# Tuning a minibinder against a MOSC domain protein

The target is a MOSC domain-containing protein from a Gammaproteobacteria bacterium.

Target sequence: MNTNNYVSGRLEWIGVRENQGDIKSLDSVIAIKGKGLDGDKITLKKSKKRQVTLMQKEHISVILSLAQEDDQDKINNIQYYFKRNLLISNYNIHNLKGKLFTIGEAKFLGTGDCKPCKKIENILGKKMLDAMQGMGGITAAVEQSGKIKISDKIKLDIS

Starting binder, 64 residues: MSEFEEAVEILVKLLEAFRKGEMSEEEAKEKAREYFRNTDDGELKKIFDKVIKKIDKLAKERKQ

Predicted complex (target, then binder):
Amino acid sequence: MNTNNYVSGRLEWIGVRENQGDIKSLDSVIAIKGKGLDGDKITLKKSKKRQVTLMQKEHISVILSLAQEDDQDKINNIQYYFKRNLLISNYNIHNLKGKLFTIGEAKFLGTGDCKPCKKIENILGKKMLDAMQGMGGITAAVEQSGKIKISDKIKLDIS
Amino acid sequence: MSEFEEAVEILVKLLEAFRKGEMSEEEAKEKAREYFRNTDDGELKKIFDKVIKKIDKLAKERKQ
């Protein structure tokens, strides 16, 4: 029996990697058990624990401020540079690690930290990589397939 | 707006006010401490610590 423990979190943005490596934003997407998001081409080399990546929306402004990022075009498009799939607001997503949670019709297991890597430094520079430490988001596995869409809420699966 | 989202926004505004010279080092730190004096949220504590350290670093750079 699932409780109705909706937390205040909300899905704000969905991004998938196209064939050329560019990120495409979507209003909705199918999450596929054991694989990740439909159409996300980078998933061809994903581990079982890193099928989907989530990032905290509120961390973005902190990261930009700590990095002293003032390039307005980069700021306005920064979610495309972080290479994360899902942007979540209004709930501390660190609390989802080790837990089952639902977004829309799909269920996920939070599997660990999504640490910024050397590739992020190559794209965004060392100041940004340093600012992202501890704020790179989390990884998750898709445990039940289903559709997710912008504005979907987060439900914790307590059972 | 949640308490978490609001708190993060306040910390960012304090750091930016200091960076722009609109607020002193001491005032920015004191306002940040007043807001976070009693927080139990570990994520807010980490962000708070990072903001304070950045203010310290920038203040030292201004003295050079």

The site centres on the target's helical residues E58 to L66, bordered by Q56, Q68 to D70, N90 to N92 and D130 to M135. The binder faces it with helices 1 and 3.

All structures and binding effects here are computed, not measured, and may be mistaken. Each candidate is compared with the parent sequence, the best design up to that point.

## F4N + K50R + L58P

After these mutations, the binder is predicted to hold the target more loosely than the parent sequence does. No reliable pose emerges. Binder F4 had rested against target Q56 and N92, and K50 against target L66 and M135. Proline may also disturb helix 3, but the effects cannot be separated.

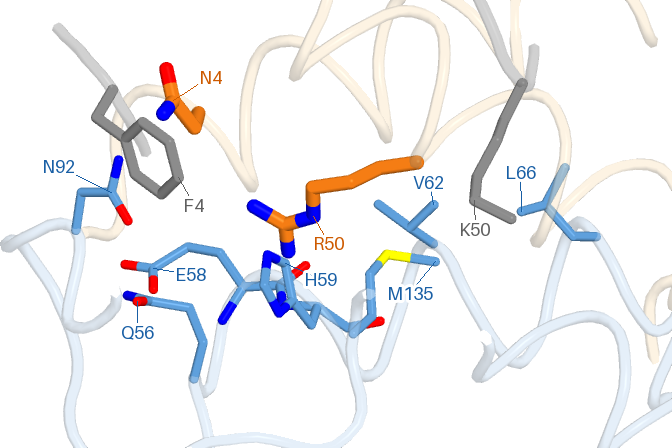
K50R and F4N, overlaid on the earlier pose near target Q56, L66, N92 and M135, with old side chains gray, new ones orange and target residues blue. Throughout, dashed lines are the polar contacts of just the one model drawn; the text goes by what most predictions agree on, which may be fewer bonds.

## L15R + E16R + R19N

This candidate is expected to bind less strongly, again with an uncertain pose. The mutations replace helix 1 residues that met target S65, along with R19, whose salt bridge to target D70 a neutral asparagine cannot reproduce.

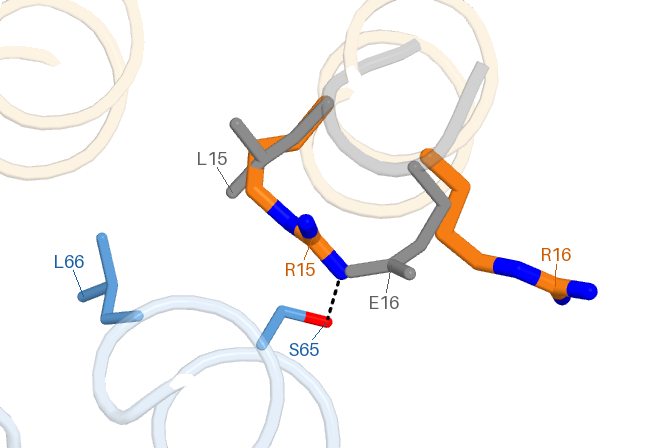
L15R and E16R beside target S65 and L66.

## S2D + K50R

Predicted binding stays about level. Binder D2 loses the backbone hydrogen bond to target N90. R50 gives up target M135 but hydrogen-bonds to the backbone of target D130 and A131 as well as Q133. Gains and losses may cancel, and the parent sequence stays.

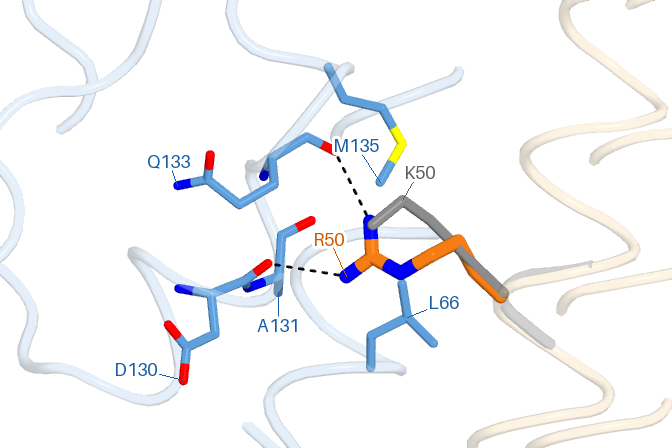
K50R among target L66, D130, A131, Q133 and M135.

## E5R + K50R

With this pair, the modelled hold is far tighter. Binder position 5, in helix 1, still lies against target E58 but no longer sets one negative charge beside another. R50 bonds to the backbone of target D130 and Q133. Since K50R brought no net gain alongside S2D, relief of that repulsion is the likelier explanation. Both mutations carry forward.

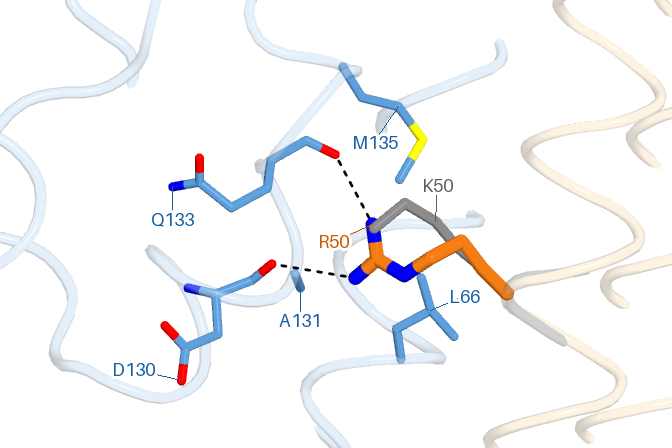
K50R with target L66, D130, A131, Q133 and M135.

## K46F + L58I

This candidate is predicted to bind more strongly and becomes the parent sequence. Binder K46, in helix 3, had no lasting contact, whereas F46 settles against target G134 and M135, plausibly burying nonpolar surface. Binder I58, like the leucine before it, only grazes target Q68.

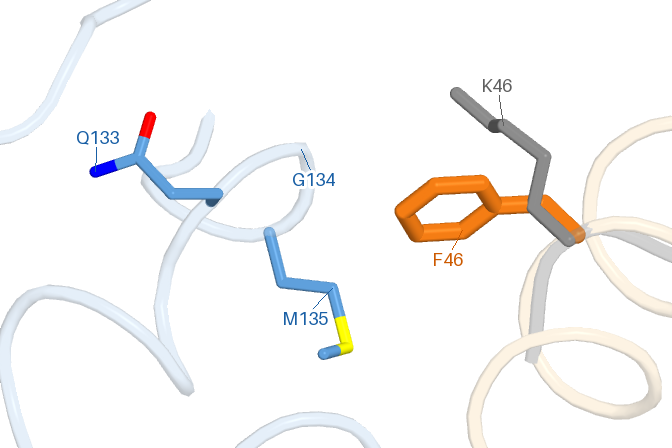
K46F beside target Q133, G134 and M135.

## L15H + E16H

Computed binding falls sharply. Binder H15 trades leucine's packing against target S65 and L66 for a hydrogen bond to S65. H16 loses the glutamate's bond to that serine and finds no steady partner, which may be the costlier change.

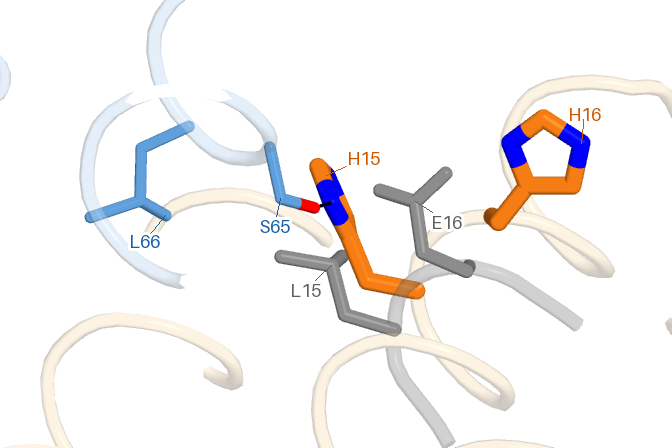
L15H and E16H near target S65 and L66.

## V8I + L15N

After these helix 1 mutations, the predicted grip tightens, and both are kept. Binder I8 meets target E58 as valine did, with slightly more bulk. N15 replaces packing with a hydrogen bond to target S65. H15 made such a bond too, so the bond alone guarantees nothing; here, though, binder E16 is still in place.

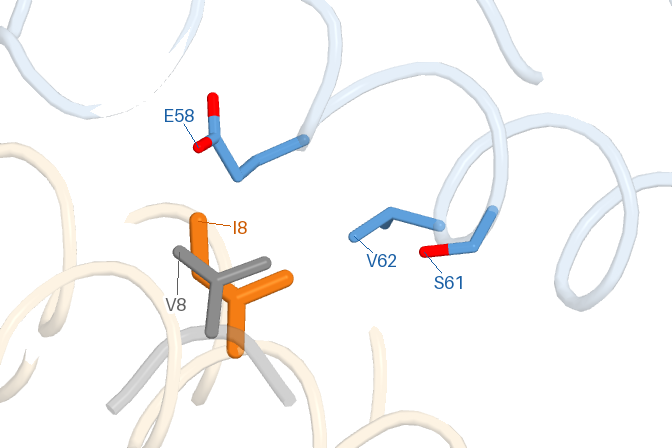
V8I near target E58, S61 and V62.

## R5E + E16D + R50E

This candidate is expected to bind far less strongly. Binder E5 again sets a like charge beside target E58. E50, unable to donate hydrogen bonds from its side chain, loses the backbone of target D130 and Q133. D16 still bonds to target S65, so the charge reversals are the main suspects.

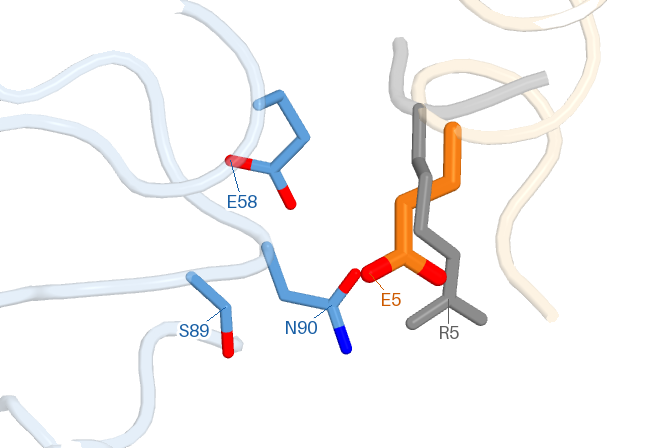
R5E beside target E58, S89 and N90.

## R19K + R50N + V51A

Predicted binding drops steeply, and no dependable pose is found. All three side chains shrink. Asparagine may be too short to reach the target backbone as R50 did, while binder V51 had only brushed target L66. No single mutation can be blamed.

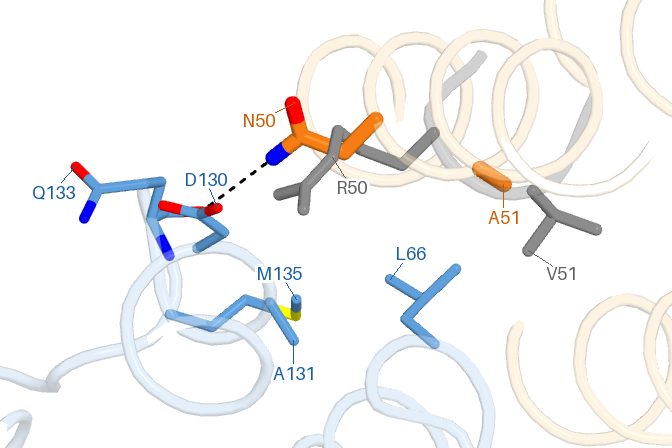
R50N and V51A near target L66, D130, A131, Q133 and M135.

## R5F + E16S

With these mutations, the modelled hold is far looser. Binder F5 spreads across target Q56, E58 and N90 to N92, but lacks arginine's hydrogen bond to N90. The short S16 loses touch with target S65. The ring's broader contact evidently does not cover the losses.

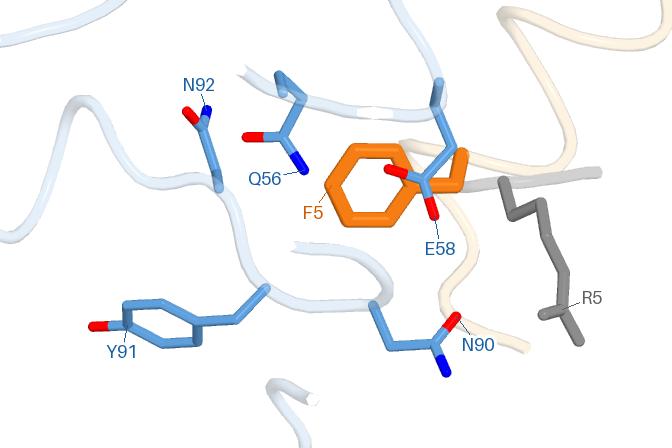
R5F among target Q56, E58, N90, Y91 and N92.

## R5F + E43Q

This candidate is predicted to bind about as strongly as the parent sequence, which stays. F5 packs much as before, and binder position 43 switches its hydrogen bond from target H59 to N92. With R5F tolerated here, E16S looks responsible for the previous drop, unless E43Q is compensating.

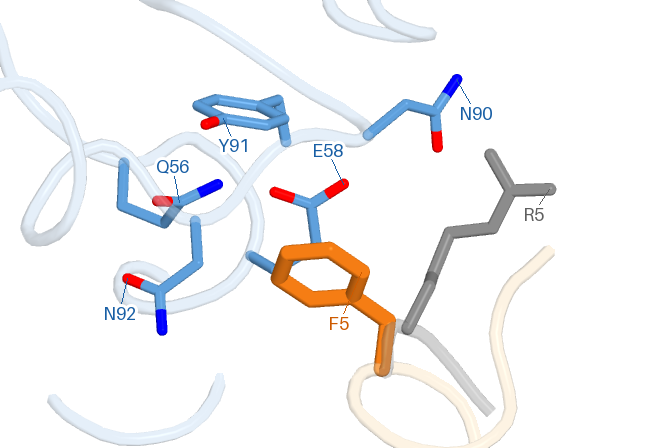
R5F against target Q56, E58, N90, Y91 and N92.

## F4R + E16D

Computed binding rises, and both mutations carry forward. Binder R4 gives up phenylalanine's packing and only skims target N92, while E43 gains a hydrogen bond to target Q56. D16 keeps the bond to target S65 without glutamate's close approach to target D70, which may ease repulsion.

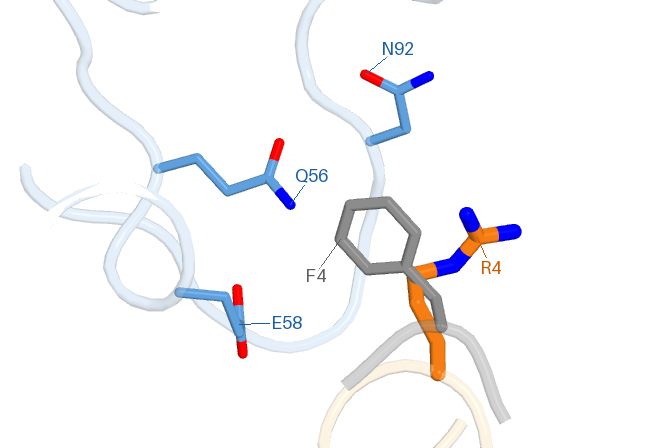
F4R near target Q56, E58 and N92.

## F18Y + V51I

After these mutations, the predicted hold is about the same, and neither is kept. Binder position 18 has no steady target contact with either ring, and I51 brushes target L66 as valine did.

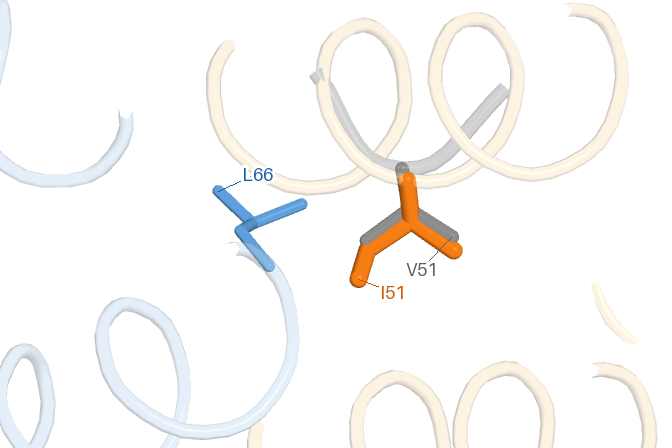
V51I beside target L66.

## E3A + R5N + L11A

This candidate is expected to bind more strongly and becomes the parent sequence. Binder N5 lies against target E58 and hydrogen-bonds to target N90, while R4 takes over the salt bridge that R5 had been making with E58. Binder positions 3 and 11 have no steady target contact before or after, so contacts cannot explain any part the alanines play.

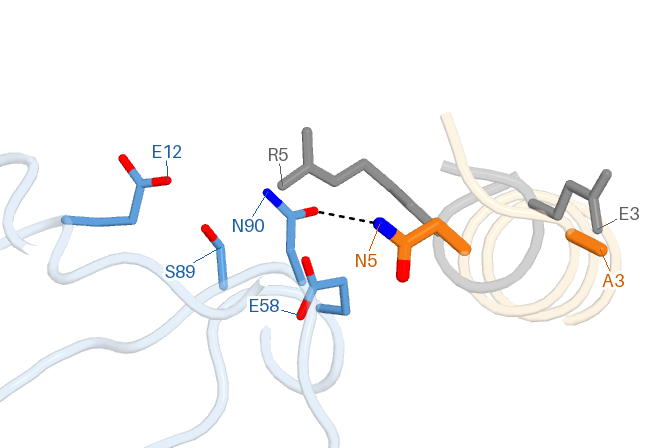
R5N and E3A with target E12, E58, S89 and N90.

## R19K + F46E

Predicted binding declines sharply. Binder K19 preserves the contact with target Q68 and the salt bridge to target D70. E46, however, leaves target G134 and M135, and the bridge from binder R4 to target E58 disappears. Losing the ring is the more obvious cost, though it is not isolated.

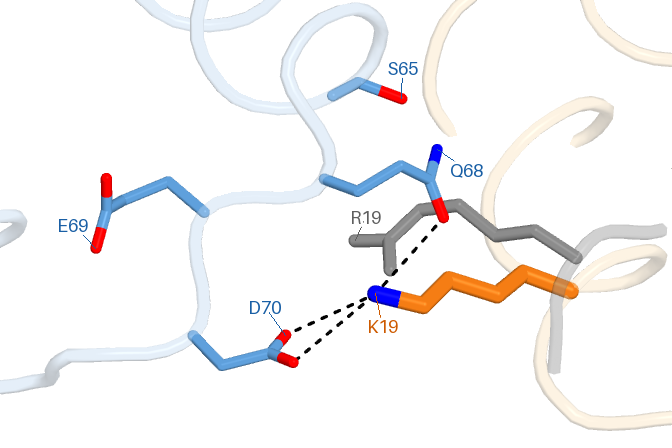
R19K near target S65, Q68, E69 and D70.

## F46H + R50W

With this pair, the modelled hold is far looser and the pose unresolved. Histidine is more polar than the phenylalanine that covered target G134 and M135, and a rigid tryptophan is unlikely to reproduce arginine's bonds to the target backbone.

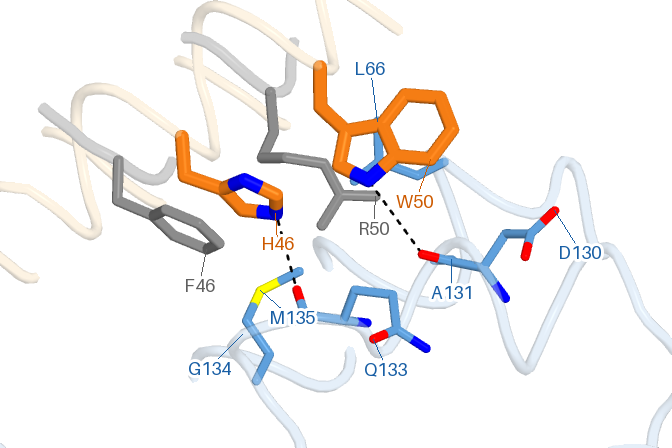
R50W and F46H near target L66, D130, A131, Q133, G134 and M135.

## The final design

The best design is the E3A + R5N + L11A candidate, which also inherits F4R + V8I + L15N + E16D + K46F + K50R + L58I. It is predicted to bind far better than the starting design, with a confidently modelled interface.

Final sequence: MSARNEAIEIAVKLNDAFRKGEMSEEEAKEKAREYFRNTDDGELKFIFDRVIKKIDKIAKERKQ

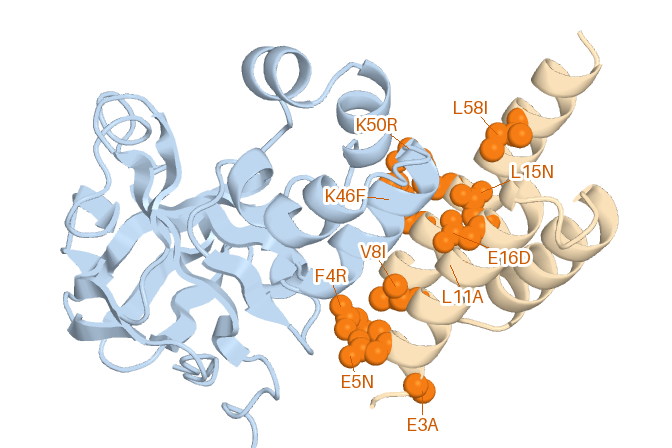
The final complex, with the target pale blue, the binder pale orange and side chains that differ from the start as orange spheres.

## What this target wants

These preferences are inferred from combined mutations. Along binder helix 1, the predictions favor an arginine at 4 or 5 to pair with target E58, and asparagine at 5 to reach target N90. They favor aliphatic side chains at 8 and 12 against target E58, S61 and V62, asparagine at 15 and aspartate at 16 bonding to target S65, and arginine at 19 facing target D70.

Along binder helix 3, they favor phenylalanine at 46 over target G134 and M135, and arginine at 50 for the backbone of target D130 and Q133. Binder E43 meets target H59, while I47 and K54, never varied, meet target V62 and L66.

The predictions argue against glutamate at binder position 5, side chains at 16 that lose target S65, polar replacements for F46, and short, acidic or bulky aromatic replacements for R50.